Nanobody substitutions against a bacterial DUF4404 domain-containing protein

Target sequence: MIQNTIEKIEERLKKAESLTEENKAELINLLSTLKAEIIELSNTHSEHAESITGFTELSAREATRKEKNPELMKLSLEGLAASVEGFETSHPTLVGVVNRICTALSNLGI

Starting nanobody sequence: EVQLVESGGGVVQPGGSLRLSCVASRIDFDDAVLAWYRQTPGNQRDWLATIFGDTIRLYADSVKGRFTVSRDNAKNTVYLQMNSLRPEDTALYYCRDEDDGYWGQGTLVTVSS

The predicted pose of the binder on its target:
Amino acid sequence: MIQNTIEKIEERLKKAESLTEENKAELINLLSTLKAEIIELSNTHSEHAESITGFTELSAREATRKEKNPELMKLSLEGLAASVEGFETSHPTLVGVVNRICTALSNLGI
Amino acid sequence: EVQLVESGGGVVQPGGSLRLSCVASRIDFDDAVLAWYRQTPGNQRDWLATIFGDTIRLYADSVKGRFTVSRDNAKNTVYLQMNSLRPEDTALYYCRDEDDGYWGQGTLVTVSS
């Protein structure tokens, strides 16, 4: 489930014509780290793992589609950032990678 | 080609409730990003709510707390439960497939005494 969803996001990013090869490579590297963190998190915090995965997918879809919805994009990235609230001390790598993904996608969606 | 059919509109008094339905066909419903919009005469369509996956439900500030989006995957149907309706909610309501950009025909909601 989580692995399949991350693979779908990677394929969407690879196909996105609005992304430079540098942006694609950056996001794919971040997604690789995110996948490992989410799989580990899912053993103890399954609902949080699902939430992070879903908001990452929605944010990537909204950042790469032709007809942008800025309000939805903003709310989706806020949802992604909020999905890791409370994990700053226990899961700092997870929080860090989510924040970097939010920044990277925000720069593309604008 | 995706087809979206809205229903459930009608006339209701202020403070009342309605539930709108949107039946989607020829869509991978479980994977779709589906949304509700509304349009008043002379204005652009305003985004109201988006539903994605099992858990993601997002709302515009103007309807948060009053409207609830939901879905029934067995029926390929998205719902918009509208509570505490106000005269300013009077509009033509649309369902949209955000990935492919398809719109339904709209269903009219009138809130008046």

The site is mostly helical. It offers hydrophobic surface at target Gly54, Phe55, Leu58, Leu72 and Leu75, with charges nearby at Glu57, Arg61, Glu62, Glu71 and the loop residue Arg65. Numbering is sequential along each chain and follows no antibody scheme.

Every structure and binding outcome here is computed, and none is measured. Each step makes substitutions in the incumbent, the best binder so far, and compares the variant with it.

Step 1. Binder Asp31 (CDR1) forms salt bridges with target Lys8 and Arg61, makes a backbone hydrogen bond to Arg61 and lies near Glu57. Binder Asp99 (CDR3) also pairs with target Arg61. Does p.Asp31Glu + p.Asp99Glu hurt or help binding? Prediction: It hurts greatly. The variant has no reliable pose. Both charges survive, so the extra side-chain length may be the trouble, at either position.

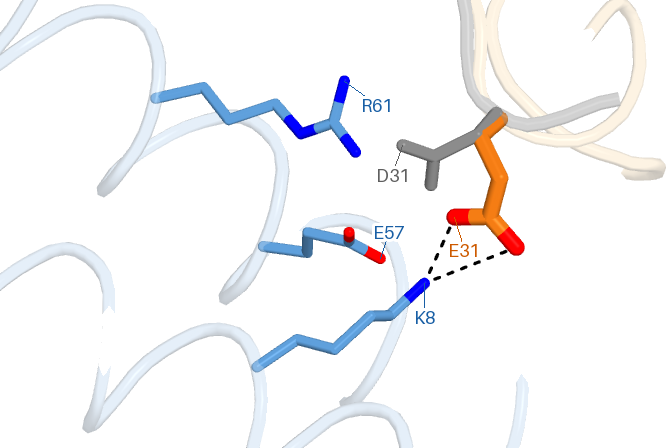
Binder p.Asp31Glu beside target Lys8, Glu57 and Arg61, with the old side chain gray, the new one orange and target residues blue. Throughout, dashed lines are the polar contacts of just the one model drawn; some don't hold up in repeat predictions, and the text doesn't count them.

Step 2. Binder Asp31 has those same partners, and binder Leu58 (CDR2) rests against target Leu72 and Leu75. Does p.Asp31Trp + p.Leu58Ile reduce binding? Prediction: Yes, sharply. No dependable pose emerges. Tryptophan replaces a charge with bulk, while isoleucine branches closer to the backbone than leucine; either could spoil the fit.

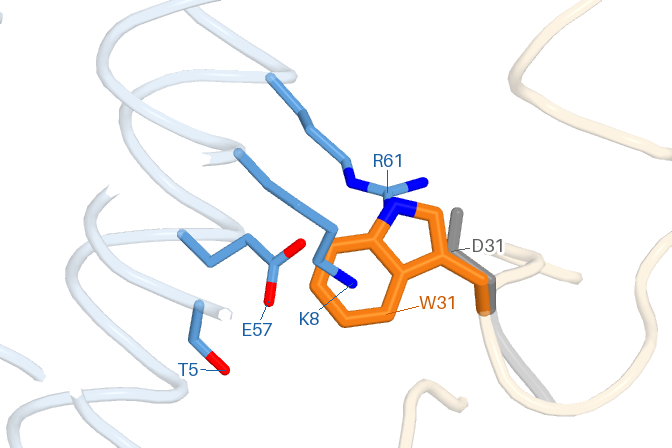
Binder p.Asp31Trp, laid onto the earlier pose, with target Thr5, Lys8, Glu57 and Arg61.

Step 3. Binder Ile56 (CDR2) covers target Gly54 and Phe55, while binder Asp31 holds its salt bridges. Is binding diminished in the p.Asp31Asn + p.Ile56Asp variant? Prediction: Yes, diminished. The binder shifts. Its Asn31 touches only target Met1, and its Asp56 hydrogen-bonds to target Ser51 while still touching Phe55. Binder Asp54 ends up near target Glu47 and Glu50, so repulsion may compound the lost salt bridges.

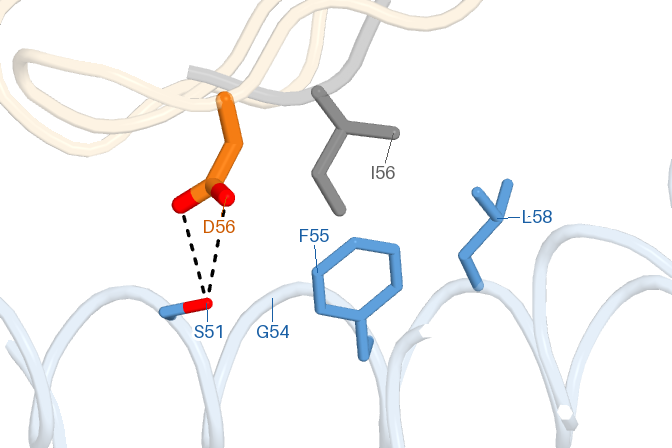
Binder p.Ile56Asp with target Ser51, Gly54, Phe55 and Leu58.

Step 4. Binder Thr50 (CDR2) contacts target Leu72, and binder Arg96 (CDR3) pairs with target Glu67 while lying near Arg65. How does binding shift, if at all, with p.Thr50Met + p.Arg96Ser? Prediction: It shifts downward. Met50 reaches target Leu58 as well as Leu72, but Ser96 has no lasting partner. The added packing may not repay the lost salt bridge.

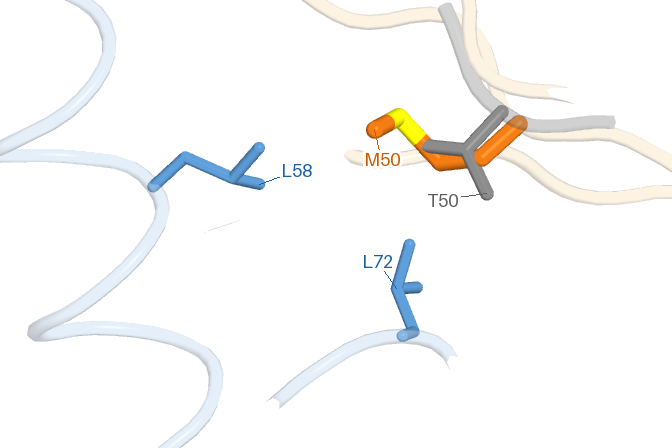
Binder p.Thr50Met with target Leu58 and Leu72.

Step 5. Binder Phe52 (CDR2) lies against target Glu57, Leu58 and Arg61, and binder Glu98 (CDR3) forms a salt bridge with target Arg65. Does p.Phe52Glu + p.Glu98Gln hurt or help? Prediction: It hurts. Glu52 touches target Gly54 and sits near Glu57, Gln98 only grazes target Arg61 and Arg65, and binder Asp31 loses Arg61. Replacing a ring with an acid beside another acid is a plausible cause.

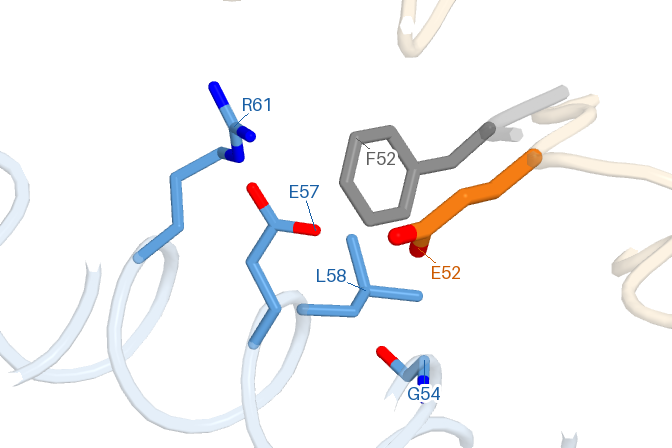
Binder p.Phe52Glu with target Gly54, Glu57, Leu58 and Arg61.

Step 6. Binder Thr50 touches target Leu72, and binder Phe52 spans target Glu57, Leu58 and Arg61. Does p.Thr50Ile + p.Phe52Leu reduce binding? Prediction: Yes, it reduces it. Both positions keep their partners, but binder Leu58 loses target Leu72. Hydrophobic character alone seems insufficient; shape probably matters too.

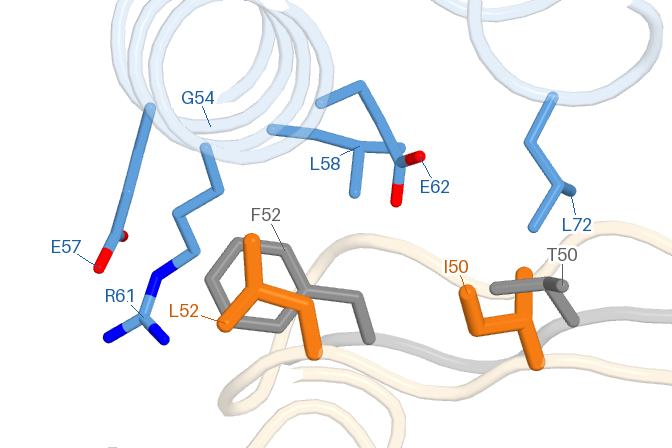
Binder p.Thr50Ile + p.Phe52Leu with target Glu57, Leu58, Arg61 and Leu72.

Step 7. Binder Leu58 meets target Leu72 and Leu75, and binder Arg96 pairs with target Glu67. Is binding diminished with p.Leu58Val + p.Arg96Leu? Prediction: Yes, severely. The model finds no convincing pose. Valine's shorter reach, the removal of arginine's charge, or both could be responsible.

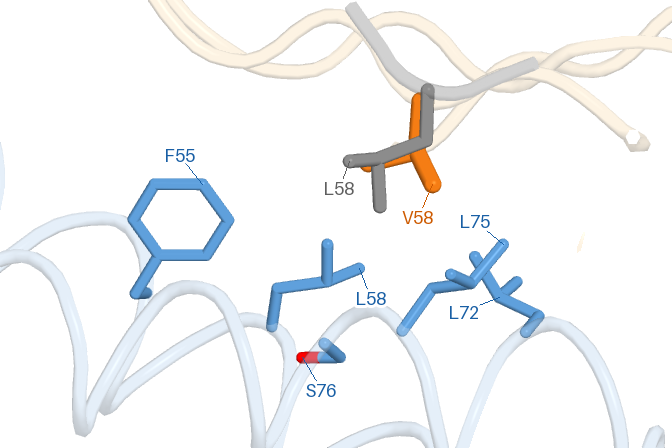
Binder p.Leu58Val with target Phe55, Leu58, Leu72, Leu75 and Ser76.

Step 8. Binder Phe52 sits on target Glu57, Leu58 and Arg61. Which way, if any, does binding move with p.Phe52Tyr? Prediction: It moves downward. The pose changes, Tyr52 touches only target Gly54, and binder Asp31 loses target Arg61. Binder Asp54 also approaches target Glu50. The added hydroxyl seems poorly accommodated in this arrangement.

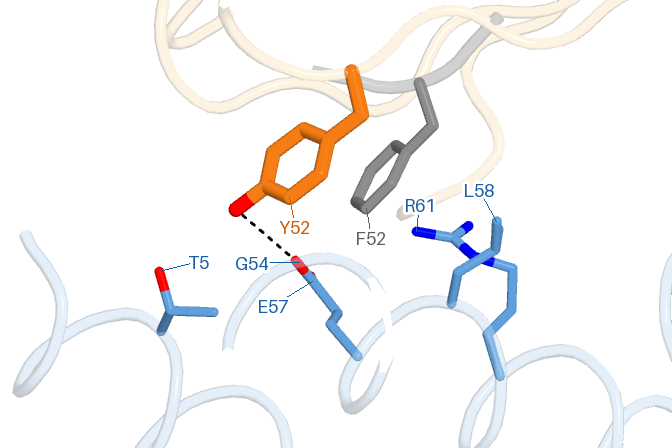
Binder p.Phe52Tyr with target Gly54, Glu57, Leu58 and Arg61.

Step 9. Binder Gly53 (CDR2) has no stable contact with the target. Does p.Gly53His hurt or help? Prediction: It helps, and the variant becomes the incumbent. His53 only brushes target Glu57, which hardly explains the gain. Replacing a flexible glycine may steady the loop.

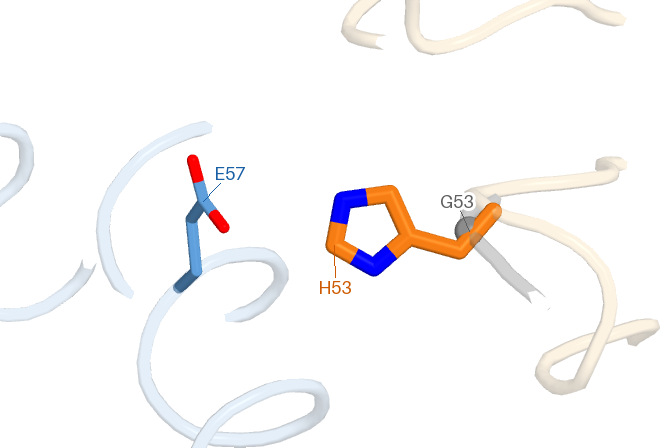
Binder p.Gly53His with target Glu57.

Step 10. With His53 next door, binder Phe52 still contacts target Glu57, Leu58 and Arg61. Does p.Phe52Tyr reduce binding here? Prediction: Yes, by a large margin. Tyr52 lies against target Gly54 and Glu57 and leaves Leu58 and Arg61. The ring probably gives up useful packing without finding a partner for its hydroxyl.

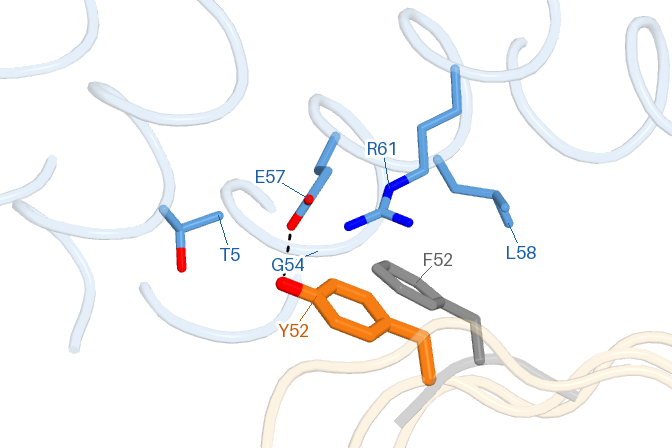
Binder p.Phe52Tyr among target Thr5, Gly54, Glu57, Leu58 and Arg61.

Step 11. Binder Asp31 pairs with target Lys8 and Arg61, and binder Ile56 covers target Gly54 and Phe55. Is binding diminished with p.Asp31Tyr + p.Ile56Phe? Prediction: Yes, greatly. No trustworthy pose remains. Two new rings may crowd the interface, and the charge at position 31 is gone, but these effects cannot be separated.

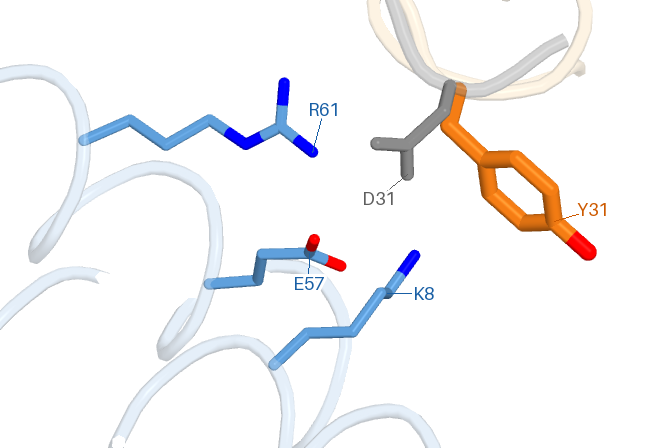
Binder p.Asp31Tyr, laid onto the earlier pose, with target Lys8, Glu57 and Arg61.

Step 12. Binder Arg57 (CDR2) has no regular target partner, while binder Glu98 pairs with target Arg65. How does binding shift, if at all, with p.Arg57Ala + p.Glu98Gln? Prediction: It shifts upward, and both substitutions join His53 in the incumbent. Ala57 also stays clear of the target, and Gln98 trades the salt bridge for a backbone hydrogen bond to target Arg65. That salt bridge appears dispensable, though the contacts do not show which substitution helps. Gln98 also featured in step 5, with a different companion and the opposite result.

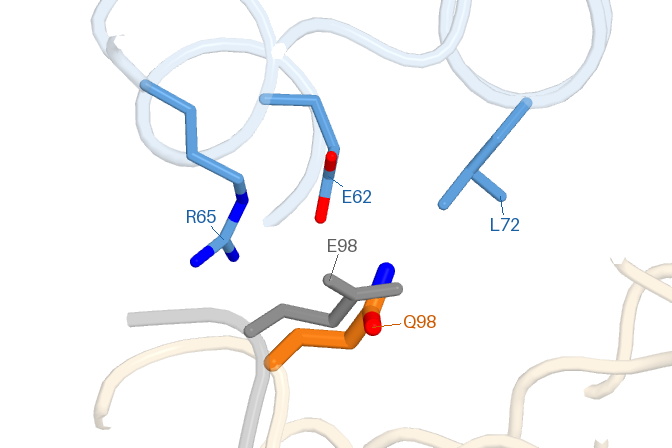
Binder p.Glu98Gln with target Glu62, Arg65 and Leu72.

Step 13. Binder Leu34 (CDR1) makes no consistent target contact, and binder Phe52 rests on target Glu57, Leu58 and Arg61. Does p.Leu34Met + p.Phe52Tyr hurt or help? Prediction: It hurts. Met34 finds no partner, Tyr52 again settles on target Gly54 and Glu57, and binder Val33 loses target Leu58. As in step 10, uncovering that leucine may be costly.

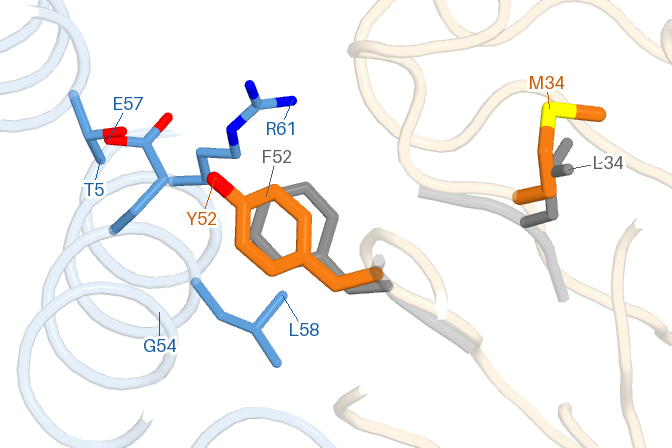
Binder p.Leu34Met + p.Phe52Tyr with target Gly54, Glu57, Leu58 and Arg61.

Step 14. Binder Phe52 has the same partners, and binder Tyr59 (CDR2) just grazes target Leu75. Does p.Phe52Val + p.Tyr59Leu reduce binding? Prediction: Yes, it reduces it. Val52 keeps only target Leu58, Leu59 still skims target Leu75, and binder Asp31 loses its salt bridge to target Arg61. Valine may be too small to replace the ring.

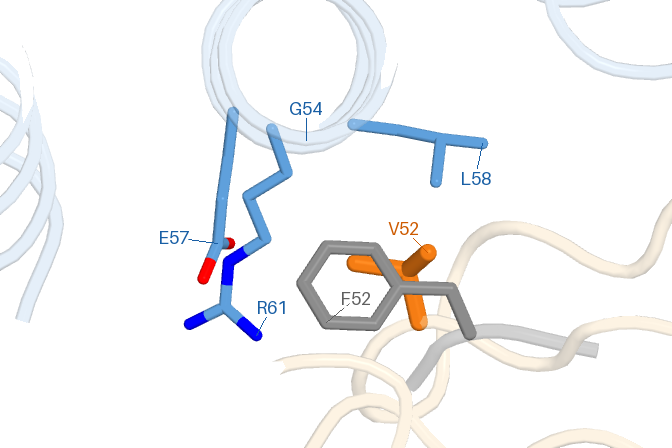
Binder p.Phe52Val with target Gly54, Glu57, Leu58 and Arg61.

Step 15. Binder Phe52 contacts target Glu57, Leu58 and Arg61, while binder Asp54 (CDR2) has no steady partner. Is binding diminished with p.Phe52Tyr + p.Asp54Asn? Prediction: No; it is enhanced, and both substitutions enter the incumbent. Tyr52 now packs against target Leu58 and Glu62 and hydrogen-bonds to Glu62, while Asn54 hydrogen-bonds to the backbone of target Gly54. Binder His53 gains packing on target Glu57 and a hydrogen bond to Arg61, and binder Ile56 reaches target Leu58, although binder Asp31 loses target Lys8. Neutralizing position 54 may allow an arrangement in which the tyrosine hydroxyl finally has a partner. Asn54 is never tested alone, so the credit belongs to the pair.

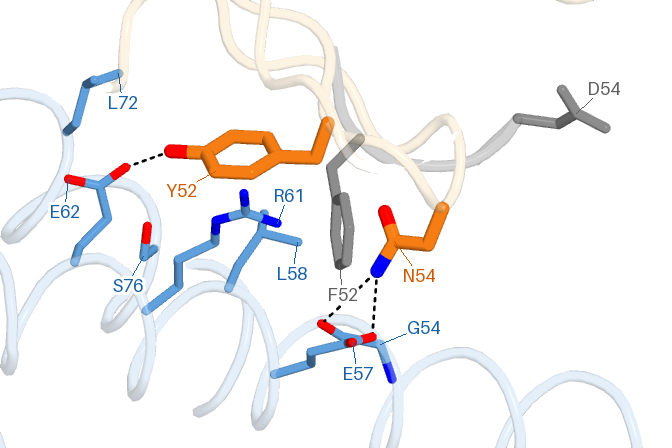
Binder p.Phe52Tyr + p.Asp54Asn with target Gly54, Glu57, Leu58, Arg61 and Glu62.

Step 16. Binder Tyr52 engages target Leu58 and Glu62, and binder Gln98 touches target Leu72 and makes a backbone hydrogen bond to Arg65. What happens to binding with p.Tyr52Ile + p.Gln98Asn? Prediction: It shifts downward. The binder moves, with Ile52 on target Glu57 and Leu58, and Asn98 hydrogen-bonding to target Glu62 and Arg65. Binder His53 loses its hydrogen bond to target Arg61, and binder Asn54 its bond to target Gly54, suggesting that the CDR2 contacts depend on one another.

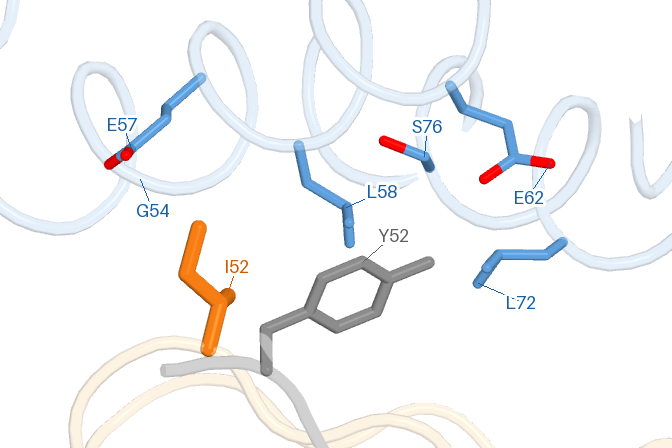
Binder p.Tyr52Ile with target Glu57, Leu58, Glu62 and Leu72.

Step 17. Binder Ile56 covers target Gly54, Phe55 and Leu58, and binder Leu58 meets target Leu58, Leu72 and Leu75. Does p.Ile56Ala + p.Leu58Ile hurt or help? Prediction: It hurts badly. The variant cannot be placed with confidence. Shrinking one side chain and reshaping the other probably disrupts the hydrophobic packing.

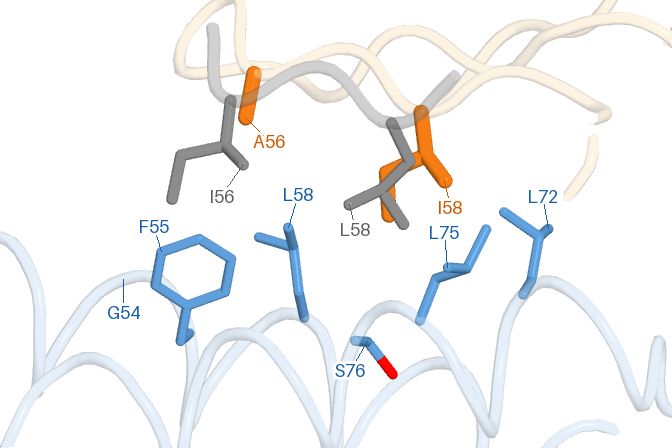
Binder p.Ile56Ala + p.Leu58Ile with target Gly54, Phe55, Leu58, Leu72 and Leu75.

Step 18. Binder Asn54 hydrogen-bonds to the backbone of target Gly54, and binder Tyr59 lightly touches target Leu75. Does p.Asn54Ser + p.Tyr59Gly reduce binding? Prediction: Yes, steeply. Ser54 has no lasting contact, Gly59 remains at the edge of target Leu75, and binder Tyr52 loses target Leu58 and Glu62. This fits the idea that Asn54 supports Tyr52, although glycine could also loosen the binder's backbone.

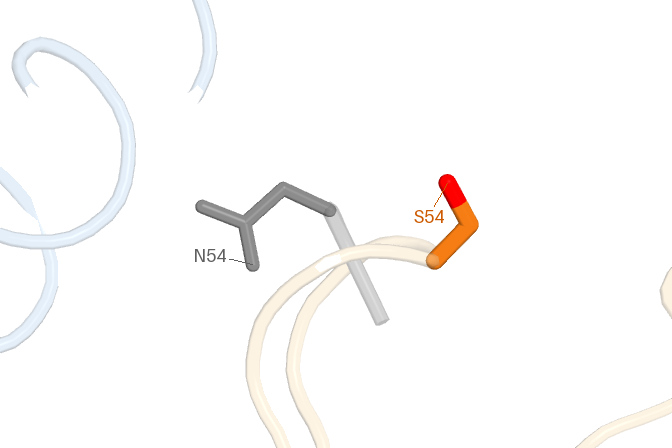
Binder p.Asn54Ser, with the old binder laid onto the new pose and no target residue near enough to draw.

Step 19. Binder Ile56 lies over target Gly54, Phe55 and Leu58. Is binding diminished in the p.Ile56Gly variant? Prediction: Yes, drastically. No credible pose is found. This single substitution shows that position 56 matters in the model, probably because isoleucine covers hydrophobic surface and restrains the loop.

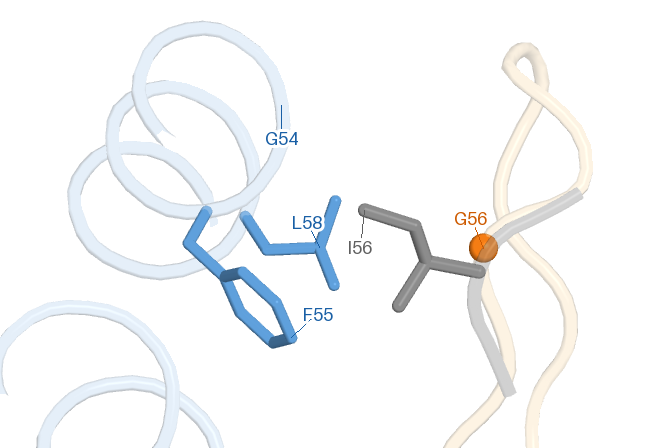
Binder p.Ile56Gly with target Gly54, Phe55 and Leu58.

The best design overall comes from step 15 and carries p.Phe52Tyr + p.Gly53His + p.Asp54Asn + p.Arg57Ala + p.Glu98Gln. Its modelled interface is confident, and it is predicted to bind far better than the starting nanobody.

Final sequence: EVQLVESGGGVVQPGGSLRLSCVASRIDFDDAVLAWYRQTPGNQRDWLATIYHNTIALYADSVKGRFTVSRDNAKNTVYLQMNSLRPEDTALYYCRDQDDGYWGQGTLVTVSS

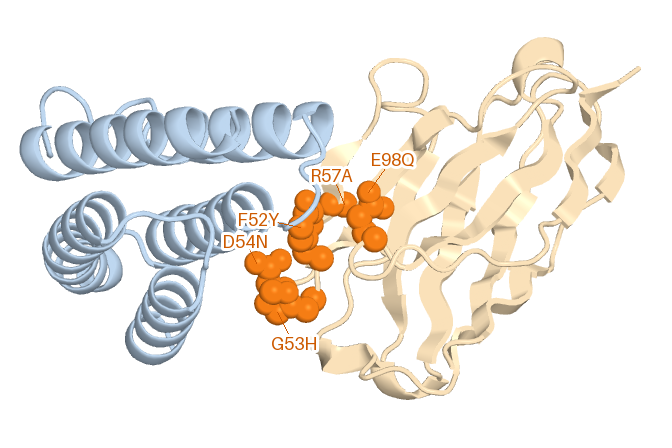
The whole final complex, with the target pale blue, the binder pale orange and side chains that differ from the start as orange spheres.

What does this target want from a binder? The predictions favor well-fitted hydrophobic side chains over its helical surface: binder Ile56 on target Gly54, Phe55 and Leu58, and binder Leu58 on target Leu58, Leu72 and Leu75. Framework Trp47, never varied, adds packing on target Glu71, Leu72 and Leu75.

Around that patch, they favor polar partners. Binder His53 hydrogen-bonds to target Glu57 and Arg61, and binder Tyr52 to target Glu62, but tyrosine is favored only together with Asn54. Short acids at binder positions 31 and 99 pair with target Arg61, and Asp99 also reaches Arg65. Neutral Gln98, adopted along with Ala57, contacts target Arg65 and Leu72.

The predictions argue against stripping the side chain from binder position 56. With less certainty, because these substitutions come in pairs, they also discourage replacing binder Asp31 or Arg96, putting isoleucine or valine at 58, or putting an acid or an aliphatic residue at 52.